Scientist: The target is a blue (type 1) copper domain-containing protein from Candidatus Nitrosocosmicus sp. SS, possibly just one domain of it: MIVGPIQNANSQSADTIANHAVVDNRGITNKVSNNSSVIEGVTVRIVPGATLLTDTAYNPNPIKIMRGQTVLWLNEDSGFHTVTSGGVNDPNSGILFDSGLTGPTMLSSKGKTFSYQFNVPGEFPYYCILHPGMVGTVTVT

The starting binder is a nanobody: QVQLQESGGGLVQAGGSLRLSCAVSGIIGDVKIYYWYRQAPGKQRELVAIILRNGRTDYADSAKGRFTISRDNTKNTVYLQMDNLKPEDTAVYYCNAYAEGGQYWGQGTQVTVSS

Numbering each chain sequentially, how do they sit together?

Colleague: All structures and outcomes here are computed predictions, not measurements. The nanobody lies mainly against target loops. Its Lys32, Ile33 and Tyr98 gather around target Val88, while its Tyr35, Leu47, Ile50 and Leu52 cover a hydrophobic patch of target Leu101, Ile129 and Leu130. Binder Tyr35, Arg53, Arg56 and Gln103 supply hydrogen bonds.

Scientist: Take phenylalanine in place of Tyr35, valine in place of Ile50 and histidine in place of Tyr98. On the target, Tyr35 bonds to the Ile129 backbone and touches Leu130, Ile50 meets Leu101 and Ile129, and Tyr98 meets Val88 and Pro132. Is predicted binding better or worse?

Colleague: Far worse, with no reliable placement on the target. Losing a hydroxyl and shrinking two packing residues could each contribute.

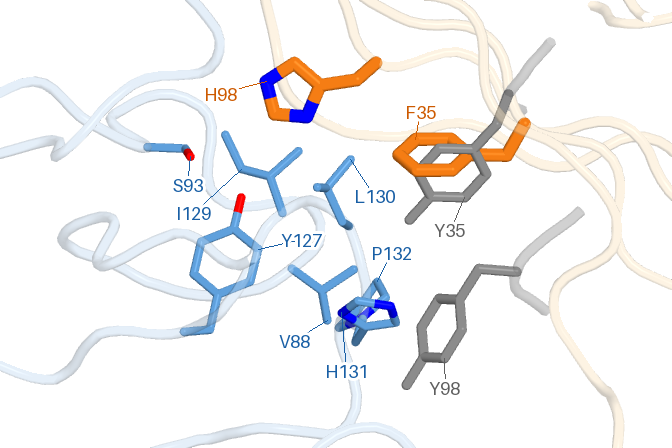
Phe35 and His98 near target Ile129, Leu130 and Pro132, with old side chains gray, new ones orange and target residues blue. These views use one predicted model apiece and draw its polar contacts as dashes; the text goes by what most predictions agree on, which may be fewer bonds.

Scientist: Rate edits to those same contacts: asparagine in place of Tyr35, leucine in place of Ile50 and histidine in place of Tyr98.

Colleague: They hurt predicted binding badly, and the pose is uncertain. Two large rings give way to smaller polar groups, which probably cover the hydrophobic surface poorly.

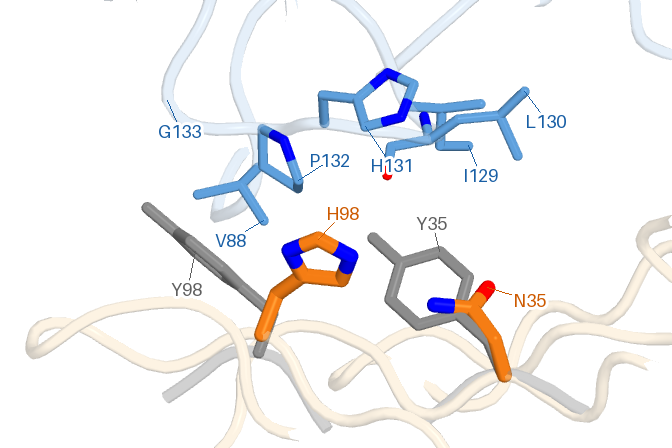
Asn35 and His98, overlaid on the parent pose, near target Val88, Leu130 and Pro132.

Scientist: Binder Leu52 rests against target Ile129. Is asparagine in place of Leu52 an expected improvement?

Colleague: No, a large predicted regression, with no convincing pose. A polar amide is probably a poor partner for isoleucine's hydrocarbon side chain.

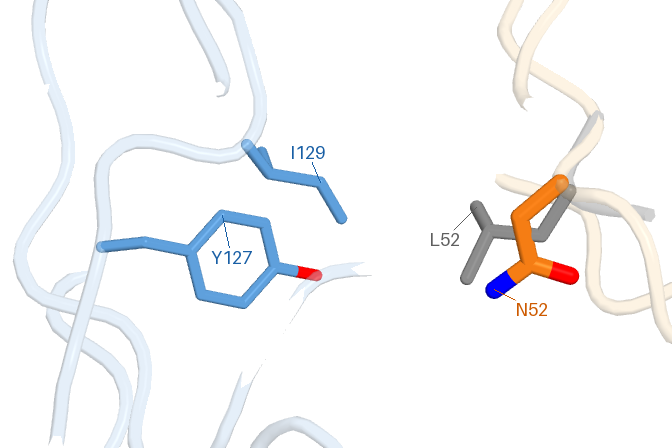
Asn52, overlaid on the parent pose, near target Tyr127 and Ile129.

Scientist: Consider glutamate in place of Lys32, aspartate in place of Tyr35 and phenylalanine in place of Tyr98. The originals touch target Val88, Ile129, Leu130 and Pro132. Does the model favour this?

Colleague: It strongly disfavours binding and finds no dependable pose. Acids beside hydrophobic residues may be costly to bury, though no edit is isolated.

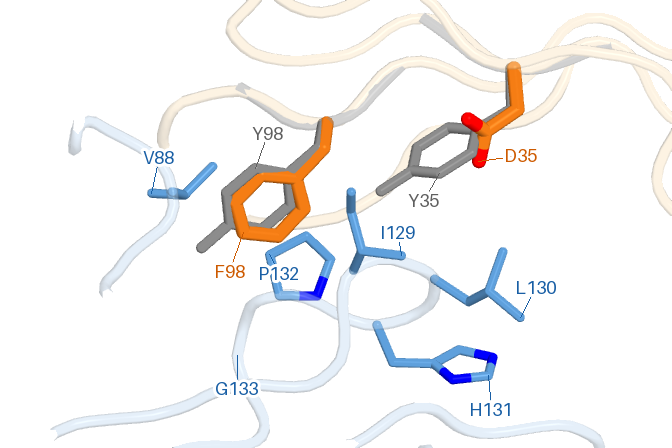
Asp35 and Phe98, overlaid on the parent pose, near target Val88, Ile129 and Leu130.

Scientist: Say we put serine in place of Gly29, tyrosine in place of Asn54 and aspartate in place of Glu100. Asn54 grazes target Pro91, and the others make no lasting contact. Gain, loss or no real change?

Colleague: A predicted gain, so this becomes the parent sequence, the one later edits build on. Tyr54 lies along target Asn89, Asp90 and Pro91 and hydrogen-bonds to the Asn89 backbone. Binder Lys32 also bonds to Asn89. Ser29 and Asp100 still make no steady contact, so the ring is the likeliest contributor, though unproven.

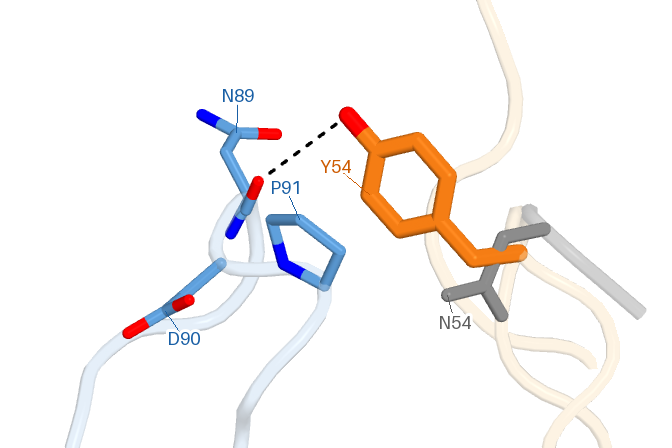
Tyrosine in place of Asn54, beside target Asn89, Asp90 and Pro91.

Scientist: Would you order glycine in place of Lys32, glutamine in place of Arg53 and glutamine in place of Tyr98? On the target, Lys32 and Arg53 bond to Asn89, Lys32 also touches Val88, and Tyr98 meets Val88 and Pro132.

Colleague: Predicted binding drops sharply, and the placement is unreliable. Stripping two neighbours from target Val88 may matter, as may disturbing the bonds to Asn89.

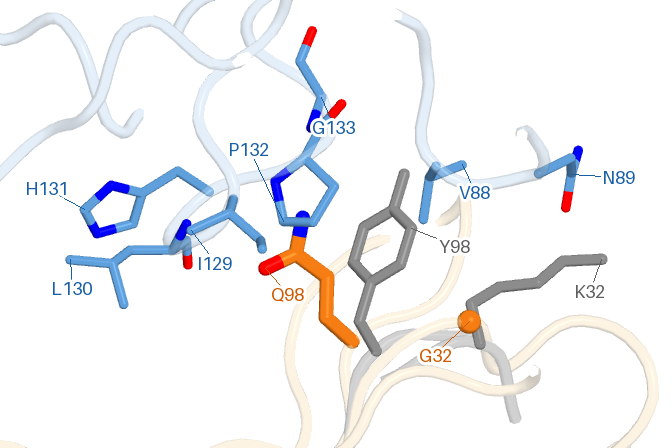
Gly32 and Gln98, overlaid on the parent pose, near target Val88, Asn89 and Pro132.

Scientist: Rate arginine in place of Lys32, tyrosine in place of Leu52 and lysine in place of Tyr98. The originals cover target Val88, Asn89, Ile129 and Pro132.

Colleague: They hurt greatly in the prediction, leaving no trustworthy pose. Crowding at 52 or charge at 98 could be responsible.

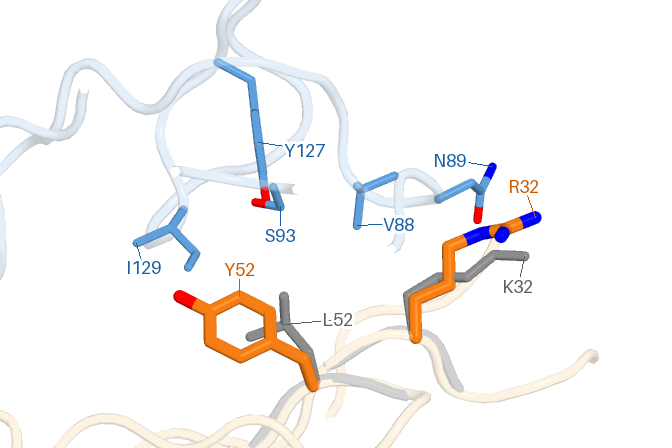
Arg32 and Tyr52, overlaid on the parent pose, near target Val88, Asn89 and Ile129.

Scientist: Is phenylalanine in place of Tyr98, against target Val88 and Pro132, an improvement by itself?

Colleague: No, predicted binding is about the same, so the parent sequence stays. Phe98 keeps both contacts, while binder Lys32 touches target Asn89 without its hydrogen bond. The hydroxyl at 98 appears dispensable.

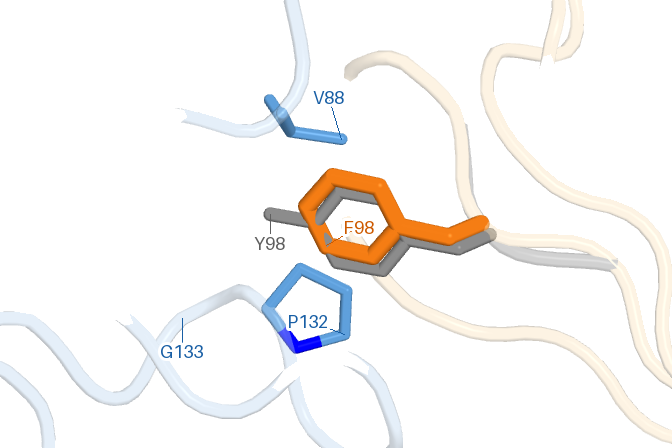
Phenylalanine in place of Tyr98, beside target Val88 and Pro132.

Scientist: And does lysine in place of Tyr98 alone, at that same contact, favour binding in the model?

Colleague: It strongly disfavours predicted binding, and no clear pose emerges. Valine and proline probably suit a flat ring better than a flexible, charged chain. This edit could account for the earlier Lys98 variant too.

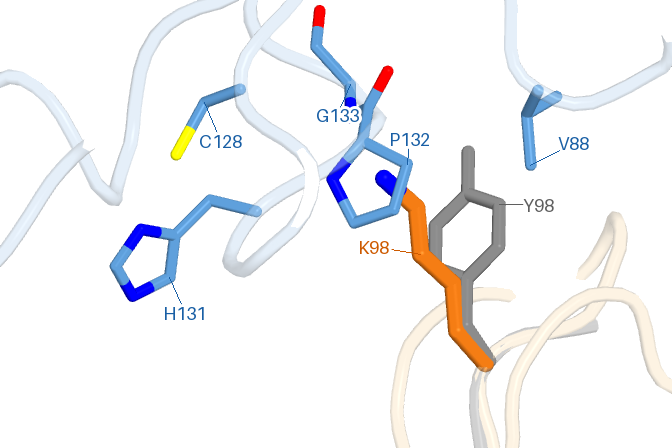
Lys98, overlaid on the parent pose, near target Val88 and Pro132.

Scientist: Say we put methionine in place of Lys32, isoleucine in place of Tyr35 and methionine in place of Leu52. On the target, Lys32 meets Val88 and Asn89, Tyr35 meets Leu130 and the Ile129 backbone, and Leu52 meets Ile129. Gain or loss?

Colleague: A predicted gain, and the new parent sequence. Met32 lies against target Val88 and Asn89, Ile35 keeps Leu130 but loses the hydrogen bond, and Met52 only brushes Ser93, Tyr127 and Ile129. Binder Ile33 reaches target Ile129, while binder Leu47, Ile50 and Arg56 each lose a contact. Removing charge beside target Val88 may help, but the contacts don't clearly explain the gain.

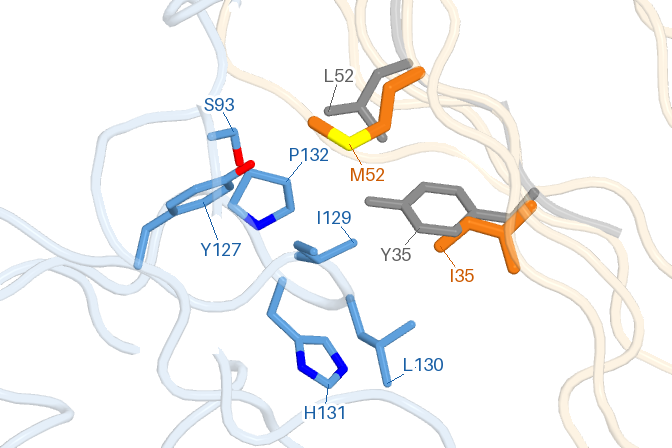
Ile35 and Met52 near target Tyr127, Ile129 and Leu130.

Scientist: Take tyrosine in place of Asp58, arginine in place of Tyr98 and arginine in place of Gln103. On the target, Asp58 touches Leu101, Tyr98 touches Val88 and Pro132, and Gln103 bonds to the Leu130 backbone. Better or worse?

Colleague: Predicted binding is far worse, without a credible pose. Arg98 echoes the charge problem suggested by lysine, although the other edits may contribute.

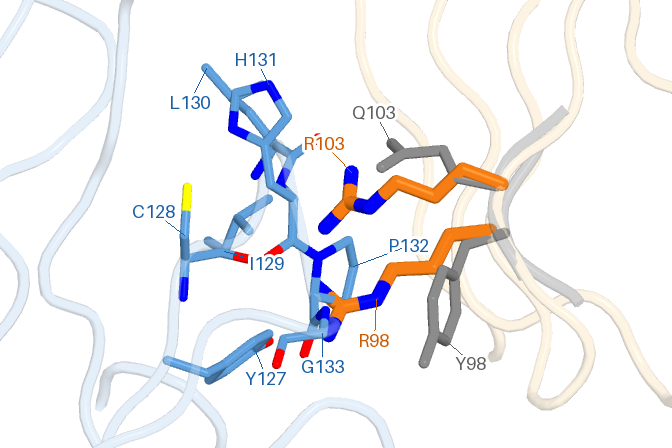
Arg98 and Arg103, overlaid on the parent pose, near target Leu130, His131 and Pro132.

Scientist: Rate serine in place of Tyr54, whose ring lies along target Asn89, Asp90 and Pro91.

Colleague: It hurts predicted binding severely. Ser54 makes no lasting contact, and is probably too short to reach. Binder Arg56 and Asp61 regain contacts with target Ser93 and Thr102, evidently without compensating.

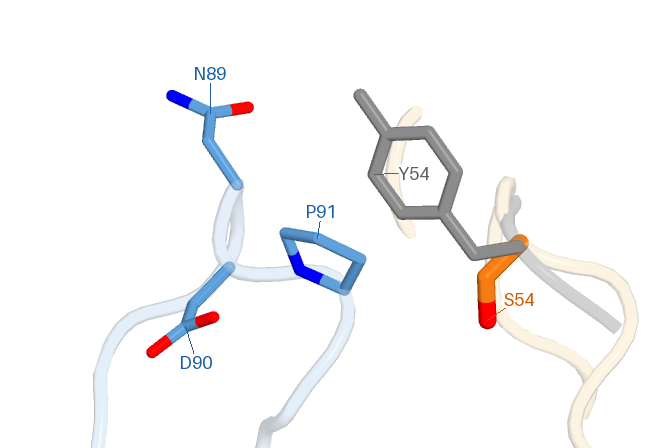
Serine in place of Tyr54, near target Asn89, Asp90 and Pro91.

Scientist: Binder Ile35 touches target Leu130. Is leucine in place of Ile35 an improvement?

Colleague: No, a large predicted regression. Leu35 still touches target Leu130, and binder Ile33 loses target Ile129, but several other contacts return. The contacts don't explain so large a drop, though the different branching may matter.

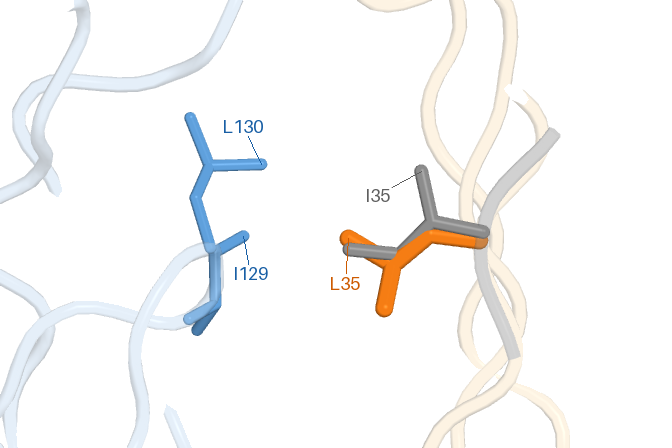
Leucine in place of Ile35, beside target Ile129 and Leu130.

Scientist: Does tyrosine in place of Asp58, next to target Leu101, favour binding on its own?

Colleague: It disfavours predicted binding. Tyr58 touches target Leu101 and Ile129 and hydrogen-bonds to Asp98. Other contacts return, while binder Met32 loses target Asn89. The reason for the drop is unclear, and extra contacts evidently don't guarantee a better prediction.

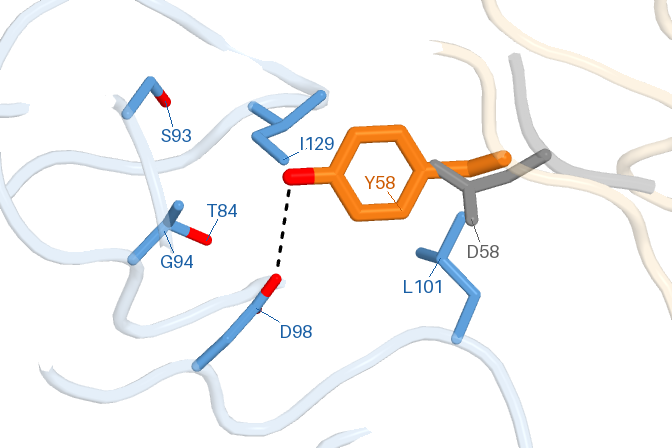
Tyrosine in place of Asp58, near target Asp98, Leu101 and Ile129.

Scientist: Say we put threonine in place of Tyr54, along the target's Asn89 to Pro91 stretch. Gain or loss?

Colleague: A large predicted loss. Thr54 only skims target Asp90 and Pro91. As with serine, a hydroxyl on a short side chain seems no substitute for the ring.

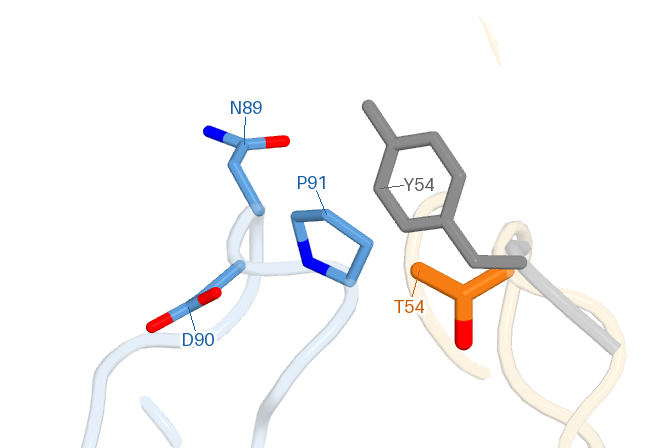
Threonine in place of Tyr54, near target Asn89, Asp90 and Pro91.

Scientist: Would you order aspartate in place of Met32, methionine in place of Tyr34 and tyrosine in place of Gln103? On the target, Met32 touches Val88 and Asn89, Tyr34 has no steady partner, and Gln103 bonds to the Leu130 backbone.

Colleague: Predicted binding drops steeply. Asp32 keeps only target Val88, and Met34 has no steady partner either. Tyr103 trades the Leu130 bond for contact with target His131 and Pro132 and a bond to the Gly133 backbone. An acid beside valine is a plausible cause, but not an isolated one.

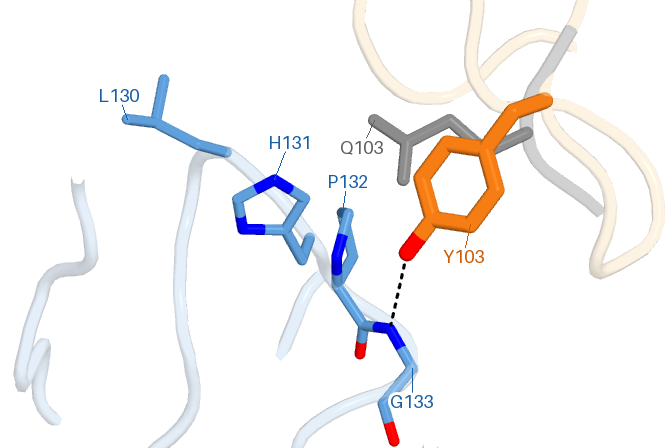
Tyrosine in place of Gln103, near target Leu130, His131, Pro132 and Gly133.

Scientist: Rate phenylalanine in place of Tyr54, at target Asn89, Asp90 and Pro91.

Colleague: Neutral in the prediction, so the parent sequence keeps tyrosine. Phe54 touches the same residues, and binder Ile50 regains target Leu101. Together with the serine and threonine variants, this suggests that the ring matters more than the hydroxyl.

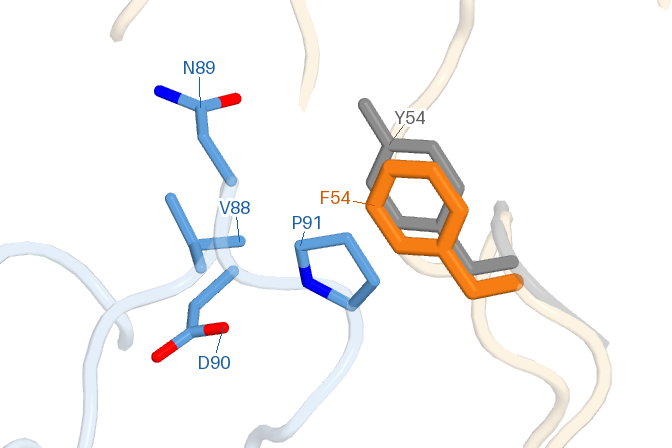
Phenylalanine in place of Tyr54, beside target Asn89, Asp90 and Pro91.

Scientist: Is tyrosine in place of Ile35, against target Leu130, an improvement?

Colleague: Yes, a predicted improvement, and it is kept. Tyr35 touches target Leu130 and restores the hydrogen bond to the Ile129 backbone, while binder Leu47 and Ile50 regain target Leu130 and Leu101. Tyrosine probably suits this spot by supplying both packing and a bond. The earlier gain therefore likely came from one or both methionines, despite Ile35.

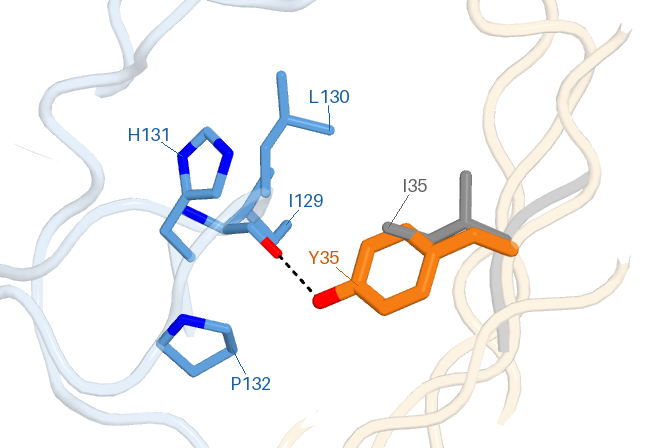
Tyrosine in place of Ile35, beside target Ile129 and Leu130.

Scientist: Which design is best overall?

Colleague: That last variant, predicted to bind far better than the start, with a confidently modelled interface: QVQLQESGGGLVQAGGSLRLSCAVSGIISDVMIYYWYRQAPGKQRELVAIIMRYGRTDYADSAKGRFTISRDNTKNTVYLQMDNLKPEDTAVYYCNAYADGGQYWGQGTQVTVSS

It carries Ser29, Met32, Met52, Tyr54 and Asp100, and its Arg56 forms a salt bridge with target Asp98.

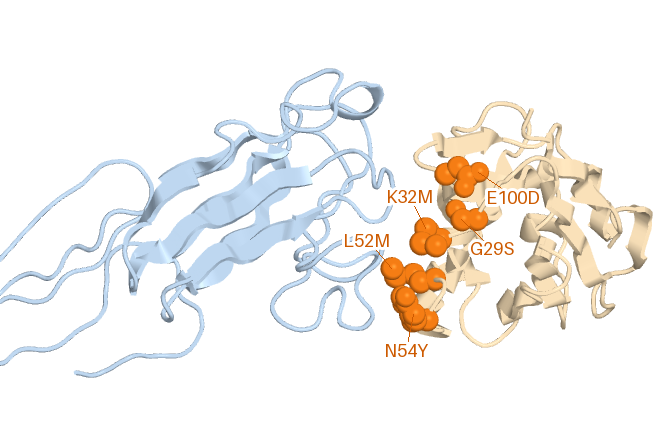
The final complex, with target pale blue, binder pale orange and side chains that differ from the start as orange spheres.

Scientist: So what does this target want from a binder?

Colleague: The predictions favour aromatic rings at binder positions 54 and 98, facing target Asp90 and Pro91, and Val88 and Pro132, respectively. Tyrosine or phenylalanine serves at either. At 35 they favour tyrosine, which can bond to the target's Ile129 backbone. Binder Leu47 and Ile50 cover the neighbouring hydrophobic patch, and Gln103 bonds to the target's Leu130 backbone. Methionine is accommodated at 32 and 52, though neither is tested alone.

They argue against short polar residues at 52 or 54, positive charge at 98, leucine at 35 and tyrosine at 58. Acids at 32 or 35 are also suspect, but appear only alongside other edits.